# Antibody Fv design against a Blastopirellula histidine kinase domain

The target was the signal transduction histidine kinase dimerisation/phosphoacceptor domain-containing protein from Blastopirellula.

Target sequence: MTADNGATSADAAARKEQLRQLGHDIKSYLGVVTMGFQALDGAKGDPEEFAELFGIIQEDGIKPLKQTVLDMVKLACEEE

Starting Fv, each chain numbered sequentially: VH: EVQLVESGGGLVKPGGSLRLSCAASGFTFSSFAMSWVRQTPEKRLEWVATISDDGSDTYFPDSVQGRFTISRDNAKNSLYLQMNSLRAEDTAVYYCARTQRPGRFKYFDSWGQGTTVTVSS VL: DIVMTQTPLSLSVTPGQPASISCKSSQSLRKSFGVNFANWYLQKPGQSPQLLIYLNELRESGVPDRFSGSGSGTDFTLKISRVEAEDVGVYYCLQGFQYPFTFGGGTKVEIK

Backbone model:
């Protein structure tokens, strides 16, 4: 019980850094989605700009946000 | 903690060459795009080069395109900038920077202390 | 190339008072509808630049909440609600969406 605290501490530090980076990524992708939707309302009279913004929201925001959330859940479920 | 340490700066004559290095630690180097950003004597910041995480894609502004080459060695956690045909306007402090890239949006979240390149006759 | 124009070039602020820095991007082919994000950096005397705000409004870890950012179209703003002595230095905005990535010319903030 007392002899293996060092290995447990190293695993916890690595896990904490992984979670920090995933959290940063989530905030970044959510930022893209939030600002994209704000811009989208201003583009509703311009179909080409509307479609371009819609694509940015999906490809640069929602899709990677979903994957990042799935990665975070996977990391949480691997905890012993 | 993210640490980036640049080296290889110095005094060089116009037309000369110089190779900069950046040693990275405190993060999974192979998971991040990396960039060089320079600061001129007038204190203007200029993006110089970016390389993707696996090294497959490189990007440069027109001002250095064809003269500078960026490379990385992920096994050594090292980033390099080869500068050829140097001009006086390349005089600057060169920073190594870790590059965040949420989608197509890029910014530099960690910077080294810089290495000084002086191009003078 | 997108030109990022910062104003003012310098700012002298009494401690505890607010400060505001503007960054304007040149004409974008994407019609000024907020696709361009600004990122904000502080370079304290003798130091390398450090990230404060990314994607217009997100604070980097460890950055005090007296710093806030906003942006719409081609206009981006960094605000400091109450300037402290440790906030002195040169502030830069960056657009990282359209190659080549470009910085503003800088705003020097001093305490008077």
């Amino acid at each position: 019980m007392t002899a293996d605290n060092g290995a447990t501490s190293a695993d916890a530090a690595a896990r904490k850094e992984q979670l920090r980076q995933l959290g940063h990524d989530i905030k970044s992708y959510l930022g893209v989605v939030t600002m994209g939707f704000q811009a989208l309302d201003g583009a509703k009279g311009d179909p080409e700009e509307f479609a371009e913004l819609f694509g940015i929201i999906q490809e640069d925001g929602i899709k990677p946000l979903k994957q990042t959330v799935l990665d975070m859940v996977k990391l949480a479920c691997e905890e012993e | 903690e993210v640490q980036l340490v640049e080296s290889g700066g110095g005094l060089v004559k116009p037309g000369g060459s110089l190779r900069l290095s950046c040693a990275a630690s405190g993060f999974t180097f192979s998971s991040f795009a990396m960039s060089w950003v320079r600061q001129t004597p007038e204190k203007r910041l200029e993006w110089v080069a970016t390389i993707s995480d696996d090294g497959s894609d490189t990007y440069f502004p027109d001002s250095v395109q064809g003269r500078f080459t960026i490379s990385r060695d992920n096994a050594k956690n090292s980033l390099y900038l080869q500068m050829n045909s140097l001009r006086a306007e390349d005089t600057a402090v060169y920073y190594c920077a870790r590059t965040q890239r949420p989608g197509r949006f890029k910014y530099f979240d960690s910077w080294g202390q810089g290495t000084t390149v002086t191009v003078s006759s | 190339d997108i030109v990022m124009t910062q104003t003012p070039l310098s700012l002298s602020v009494t401690p505890g008072q607010p400060a505001s820095i503007s960054c304007k991007s040149s004409q974008s082919l994407r019609k000024s509808f907020g696709v361009n994000f600004a990122n904000w950096y502080l370079q304290k005397p003798g130091q390398s630049p450090q990230l404060l705000i990314y994607l217009n409004e997100l604070r980097e870890s460890g950055v005090p909440d007296r710093f806030s950012g906003s942006g719409s179209g081609t206009d981006f703003t960094l605000k400091i609600s109450r300037v402290e002595a440790e906030d002195v230095g040169v502030y830069y905005c960056l657009q990282g969406f359209q190659y080549p990535f470009t910085f503003g010319g800088g705003t020097k903030v001093e305490i008077k």

All structures and binding outcomes here were computational predictions, and none was measured.

## 1. Light G34P and Y54S

Light G34P with Y54S weakened the modelled interaction, so the starting Fv remained the working design. Gly34 in CDR-L1 had grazed target Ala39, and framework Tyr54 had rested against target His24. The mutant could not be placed reliably. Proline may have strained the loop, or serine may have been too short to reach the histidine.

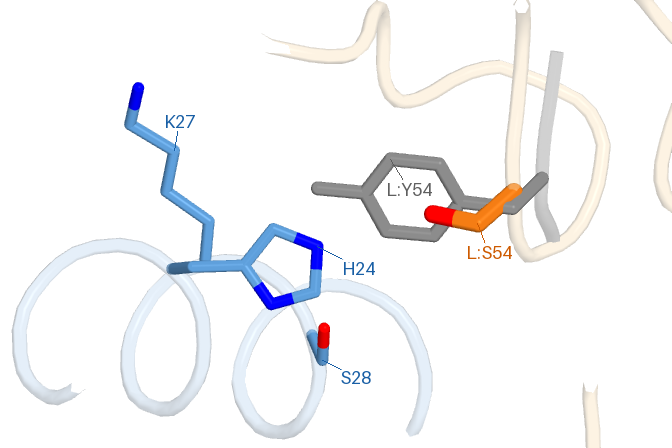
Light Y54S near target His24, Lys27 and Ser28, with the old side chain gray, the new one orange and target residues blue. Each close-up shows one of several predicted models, with close polar atoms joined by dashes; some don't hold up in repeat predictions, and the text doesn't count them.

## 2. Heavy R101Y and R104I

With heavy R101Y and R104I, both in CDR-H3, predicted affinity decreased, and the pair was dropped. Arg101 had only brushed target Tyr29, but Arg104 had formed a salt bridge with target Asp60. Isoleucine cannot pair with a carboxylate, a plausible cause, although the mutant's pose was too uncertain to tell.

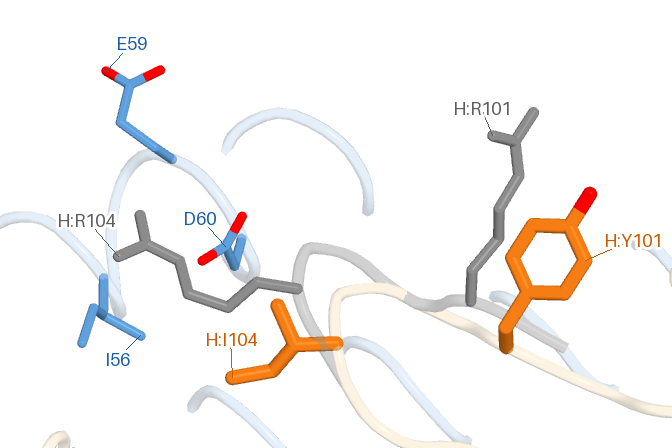
Heavy R104I and R101Y, with target Ile56, Glu59 and Asp60.

## 3. Heavy F105V, light Y54N and E60L

Computed binding went down for heavy F105V with light Y54N and E60L, and none was kept. Heavy Phe105 had covered target Val32 and Ile56, while light Tyr54 and, marginally, light Glu60 had met target His24. No dependable complex emerged. Replacing the rings with smaller side chains may have left those surfaces uncovered.

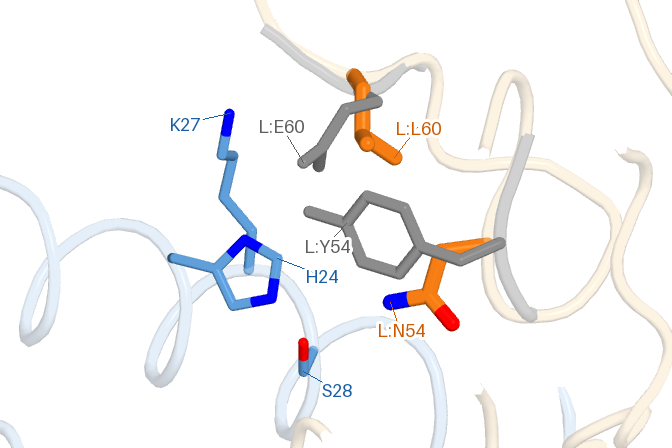
Light Y54N and E60L laid onto the earlier design's pose, with target His24, Lys27 and Ser28.

## 4. Light F37W, A38P and N56T

Light F37W, A38P and N56T improved the modelled interface and gave a new working design. In CDR-L1, Trp37 kept the phenylalanine's contacts with target Val32 and Met35 and extended to Gly36. Glycine leaves a hollow on a helix that a broad ring can fill. Thr56 in CDR-L2 settled against target Met35, which asparagine had hardly reached. Position 38 made no lasting contact before or after. Better nonpolar coverage probably helped, though no substitution was isolated.

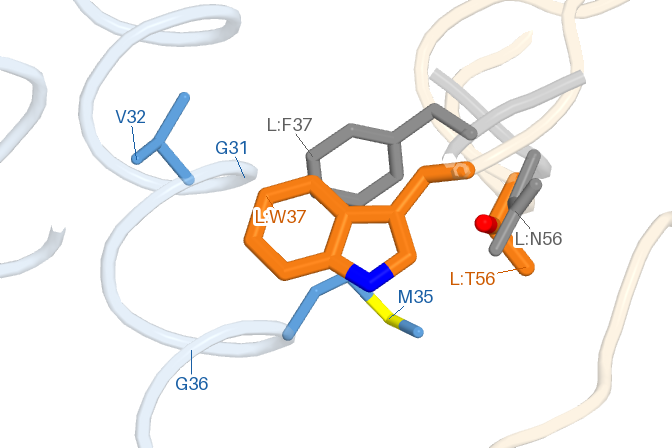
Light F37W and N56T, with target Gly31, Val32, Met35 and Gly36.

## 5. Light F33N and Y54L

Predicted affinity was about unchanged by light F33N and Y54L, so the working design stood. Phe33 had lain against target Glu49, Glu52 and Leu53, whereas asparagine made no sustained contact. Leu54 retained target Ser28 but lost His24. New contacts from light Leu55 to target Gly31 and light Leu58 to target Lys27 may have compensated.

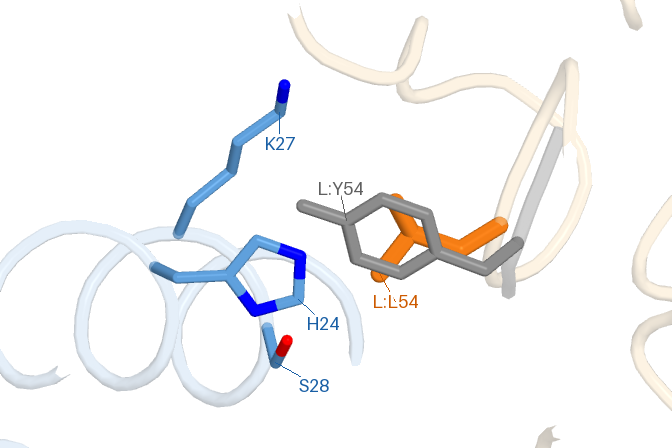
Light Y54L, with target His24, Lys27 and Ser28.

## 6. Heavy P102A and Y107W

The modelled interaction got stronger with heavy P102A and Y107W, and both were carried forward. Ala102 sat against target Ser28 and Tyr29, as proline had. Tyr107 had hydrogen-bonded to target His24 and Ser28, which tryptophan only skimmed. Heavy Phe105 gained target Asp60 and light Leu58 gained Lys27, while heavy-chain contacts with target Gln21 disappeared.

Heavy Arg98 also no longer lay near the like-charged target Arg20. Less repulsion or a more adaptable CDR-H3 may have helped, but the contacts gave no clear explanation.

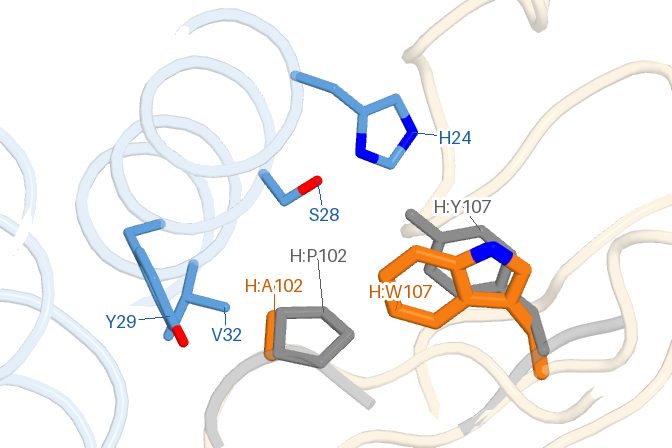
Heavy P102A and Y107W, with target His24, Ser28, Tyr29 and Val32.

## 7. Heavy A102P and light T56N

Heavy A102P and light T56N restored two starting residues, and computed binding went down sharply. Heavy Ala102 had contacted target Ser28 and Tyr29, and light Thr56 had contacted target Met35. The mutant had no trustworthy pose, suggesting that at least one of these residues mattered in this background. The working design retained both.

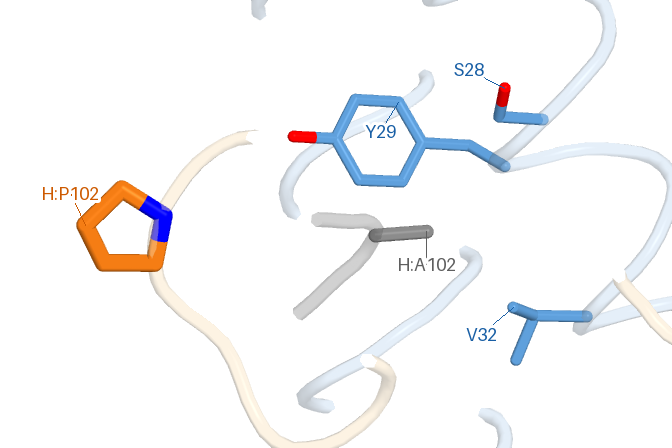
Heavy A102P laid onto the earlier design's pose, with target Ser28, Tyr29 and Val32.

## 8. Light L55I, L58H and F97Y

The modelled interface deteriorated with light L55I, L58H and F97Y, which were discarded. In CDR-L2, position 55 shifted from target Ser28 to Met35, and position 58 from target Lys27 to Gly31. Light Arg59 lost its backbone hydrogen bond to target Lys27. In CDR-L3, Phe97 had leaned on target Ile56, but tyrosine only grazed Ile56 and Asp60. A looser fit at either site could have been responsible.

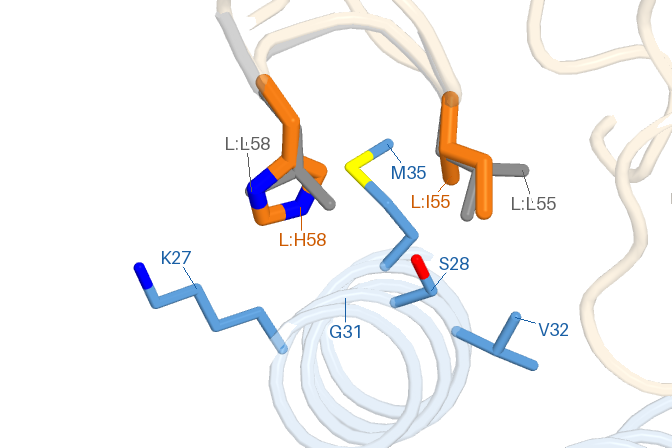
Light L55I and L58H, with target Lys27, Ser28, Gly31, Val32 and Met35.

## 9. Light L29G and F33R

Light L29G and F33R increased predicted affinity, and this mutant became the working design. Position 29 had no stable target contact either way. Arg33 gave up the phenylalanine's contacts with target Glu52, Leu53 and Ile56 and only brushed Glu49, so the contacts did not explain the gain. Positive charge near this acidic patch, or added CDR-L1 flexibility from glycine, might have contributed.

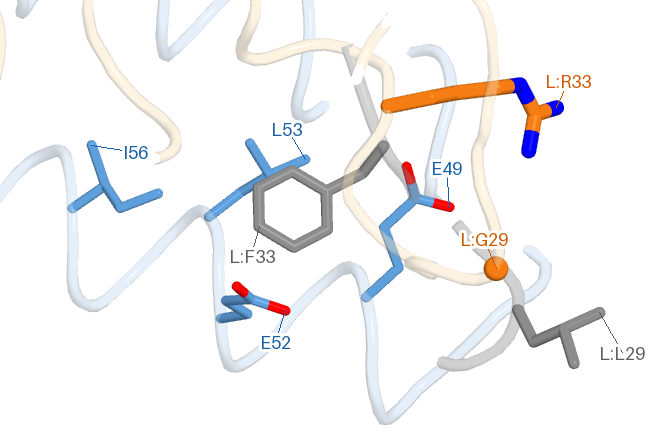
Light F33R and L29G, with target Glu49, Glu52, Leu53 and Ile56.

## 10. Heavy W107Y and light W37L

After heavy W107Y and light W37L, the modelled interaction was much weaker, and both tryptophans stayed. Heavy Trp107 had been in marginal contact with target His24 and Ser28, whereas light Trp37 had spanned target Val32, Met35 and Gly36. The mutant's placement was uncertain. Losing the broader contact at light 37 was a plausible cause, though the reversion at heavy 107 could also have counted.

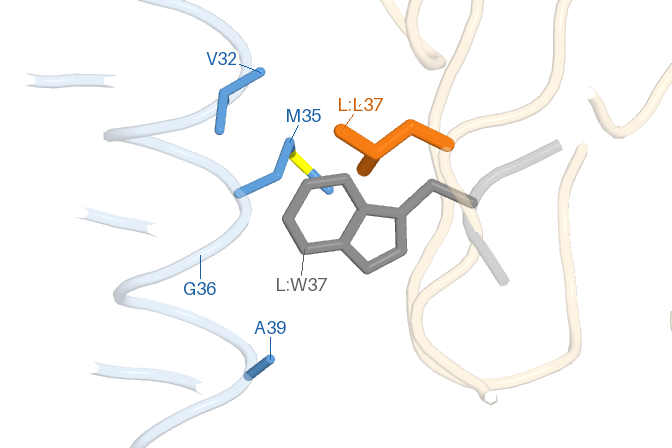
Light W37L, with target Val32, Met35, Gly36 and Ala39.

## 11. Light Y54D and L55Q

Light Y54D and L55Q caused a large decrease in predicted affinity and were rejected. Tyr54 had hydrogen-bonded to target His24 and, like Leu55, rested on target Ser28. No reliable pose was found. Aspartate has little reach and would have put negative charge near target Asp25, while glutamine replaced a nonpolar contact surface with a polar one. Either could have been costly.

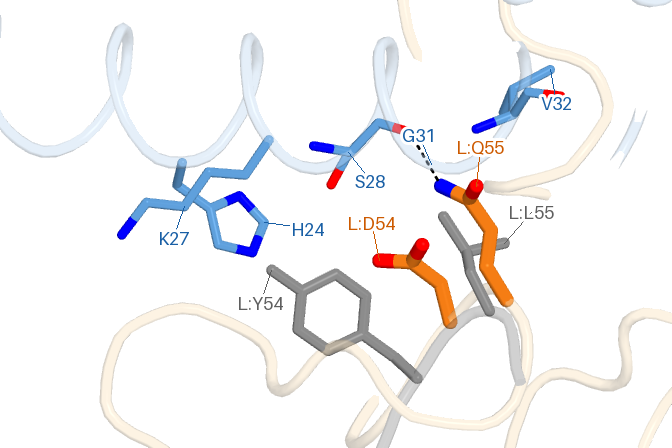
Light L55Q and Y54D, with target His24, Lys27, Ser28, Gly31 and Val32.

## 12. Light V35A, W37L and Q98F

Computed binding went down with light V35A, W37L and Q98F, leaving the working design as it was. Val35 had pressed against target Ile56, but alanine scarcely reached Leu53 and Ile56. Leu37 held target Val32 and Met35 but lost Gly36. Position 98 stayed clear of the target. Light Leu55 gained target Val32, and light Tyr54 lost its packing against Ser28. The smaller CDR-L1 side chains probably filled the nonpolar surface less well.

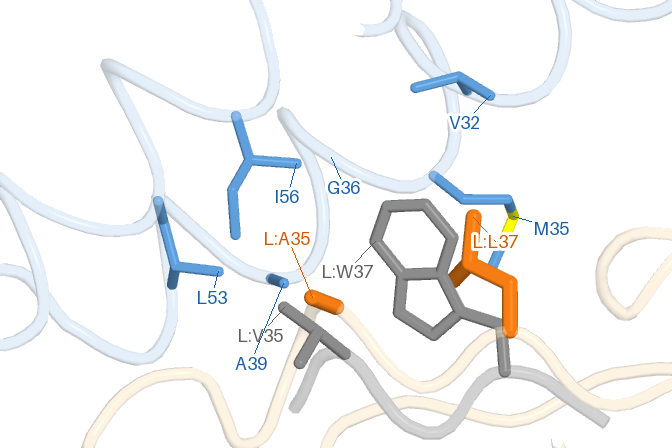
Light W37L and V35A, with target Val32, Met35, Gly36, Ala39, Leu53 and Ile56.

## 13. Light K31Q and R33T

Light K31Q and R33T made little difference to computed binding and were not adopted. Lys31 had formed a salt bridge with target Glu48, while glutamine only skimmed Glu52. Thr33, however, fitted against target Glu49 and hydrogen-bonded to it, where arginine had made slight contact. The loss and gain may have cancelled.

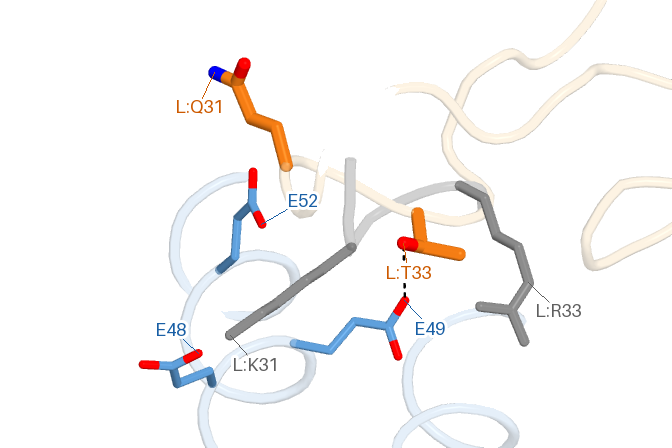
Light R33T and K31Q, with target Glu48, Glu49 and Glu52.

## 14. Light V35A and W37L

Light V35A and W37L, this time with Gln98 intact, weakened the modelled interaction and were set aside. Ala35 again fell short of close contact with target Ile56, and Leu37 again missed target Gly36. Light Leu55 picked up target Val32, while light Arg59 lost its backbone hydrogen bond to target Lys27. The CDR-L1 pair was thus enough to lower predicted affinity without Q98F.

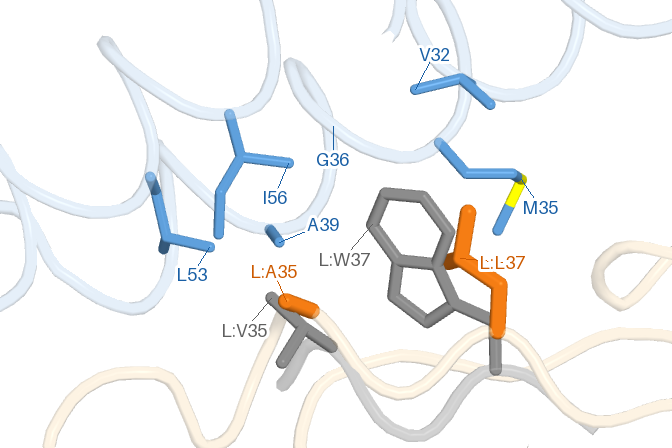
Light W37L and V35A, with target Val32, Met35, Gly36, Ala39, Leu53 and Ile56.

## 15. Heavy F105L and light L58I

For heavy F105L with light L58I, predicted affinity decreased, and neither was retained. Heavy Leu105 reached target Val32 but not Ile56, suggesting that the ring was needed to span both. Light Ile58 kept the leucine's contact with target Lys27, although light Arg59 lost its backbone hydrogen bond there. Heavy Trp107 moved against target Ser28, evidently without making up the difference.

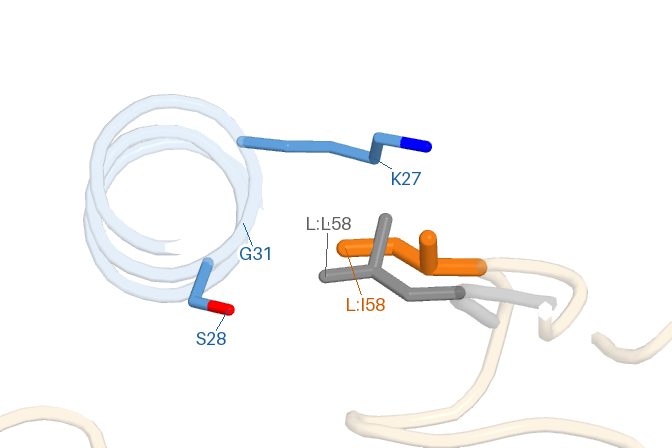
Light L58I, with target Lys27, Ser28 and Gly31.

## 16. Light S32P and Q98Y

With light S32P and Q98Y, computed binding went up, and both entered the working design. Ser32 had just grazed target Glu49, whereas proline nestled against Glu52, Leu53 and Ile56, and light Arg33 gained a backbone hydrogen bond to target Glu49. Light Val35 lost target Ile56, and heavy Arg104 lost its backbone hydrogen bond to Asp60.

Proline's nonpolar ring suited this surface and may have steadied CDR-L1. Position 98 still made no lasting contact, but an indirect contribution could not be excluded.

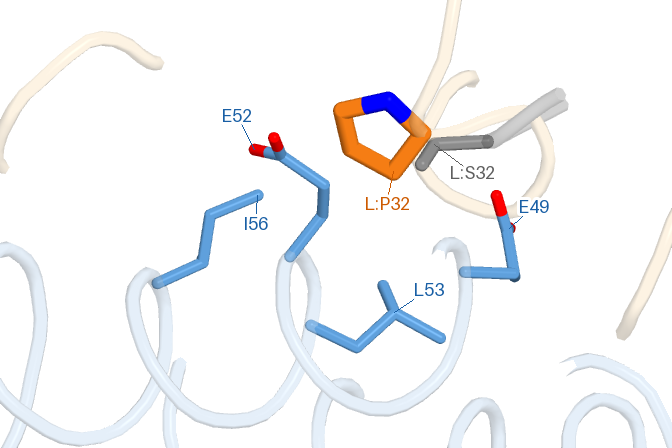
Light S32P, with target Glu49, Glu52, Leu53 and Ile56.

## 17. Light W37L and L58D

The modelled interface deteriorated markedly with light W37L and L58D, so both were dropped. Leu37 kept only target Met35, losing Val32 and Gly36. Leu58 had lain along target Lys27, but aspartate only brushed Lys27 and Gly31, forming no salt bridge despite its opposite charge.

Heavy Phe105 also lost target Ile56, and light Lys31 lost target Glu48. Gains elsewhere, including a salt bridge from light Arg33 to target Glu49, apparently could not offset the poorer packing.

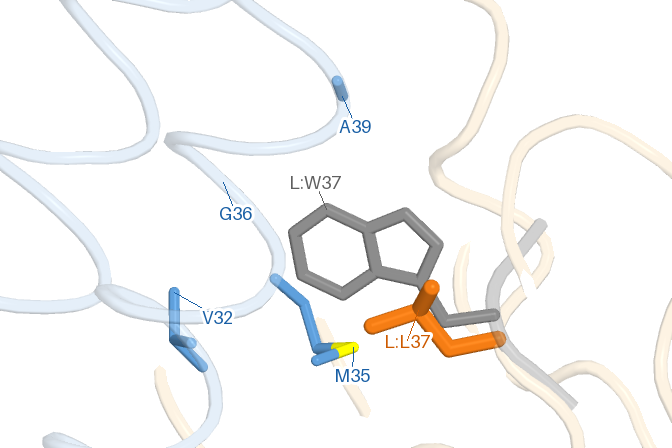
Light W37L, with target Val32, Met35, Gly36 and Ala39.

## 18. Light K31R and Y54R

Light K31R and Y54R strengthened the modelled interaction and were carried forward. Lys31 had formed salt bridges with target Asp46 and Glu48, and arginine extended these to Glu49, as its broad guanidinium group can engage several carboxylates. Tyr54 had simply rested on target Ser28. Arg54 hydrogen-bonded to Ser28 and to the backbone of target His24, and also lay against that histidine.

Heavy Arg104 regained its backbone hydrogen bond to target Asp60, while light Leu58 and Arg59 released target Lys27. Either arginine, or both, could have driven the gain.

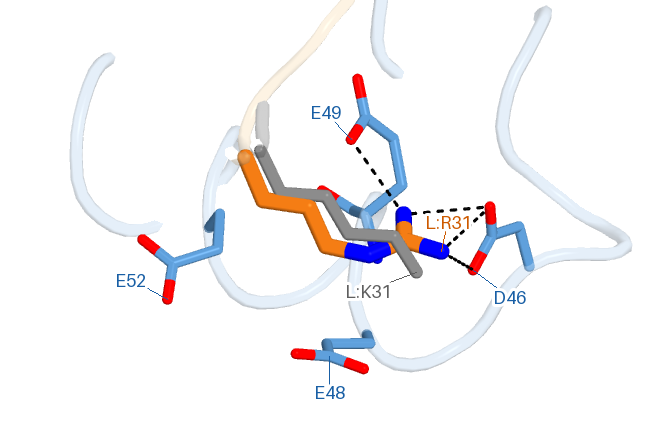
Light K31R, with target Asp46, Glu48, Glu49 and Glu52.

## The final design

Mutant 18 was the best overall, with a confidently modelled interface and much higher predicted affinity than the start. It carried heavy P102A and Y107W, and light L29G, K31R, S32P, F33R, F37W, A38P, Y54R, N56T and Q98Y.

Final sequence: VH: EVQLVESGGGLVKPGGSLRLSCAASGFTFSSFAMSWVRQTPEKRLEWVATISDDGSDTYFPDSVQGRFTISRDNAKNSLYLQMNSLRAEDTAVYYCARTQRAGRFKWFDSWGQGTTVTVSS VL: DIVMTQTPLSLSVTPGQPASISCKSSQSGRRPRGVNWPNWYLQKPGQSPQLLIRLTELRESGVPDRFSGSGSGTDFTLKISRVEAEDVGVYYCLQGFYYPFTFGGGTKVEIK

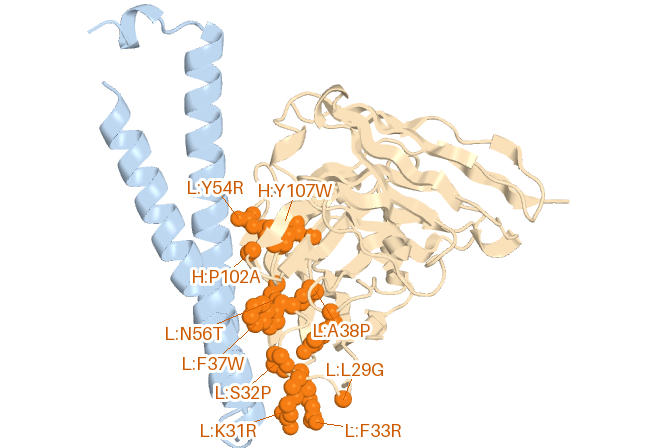
The final complex, with the target pale blue, the binder pale orange and side chains that differ from the start as orange spheres.

## What the predictions favored

Substitutions were always combined, so these preferences were inferred. The target's nonpolar surface favored aromatic rings: light Trp37 over Val32, Met35 and Gly36, heavy Phe105 across Val32 and Ile56, and light Phe97 on Ile56. Compact side chains completed the fit, with light Pro32 on target Glu52, Leu53 and Ile56, light Thr56 on target Met35, and heavy Ala102 on target Ser28 and Tyr29.

The acidic sites favored arginine, at light 31 for target Asp46, Glu48 and Glu49, and at heavy 104 for target Asp60. Target His24 and Ser28 were best served by a long hydrogen-bond donor at light 54, with light Leu55 alongside. Light 33 tolerated varied side chains.

The predictions disfavored mutants that shrank light 37 or heavy 105, removed the charge at heavy 104, put short polar residues at light 54, or replaced the leucines at light 55 and 58.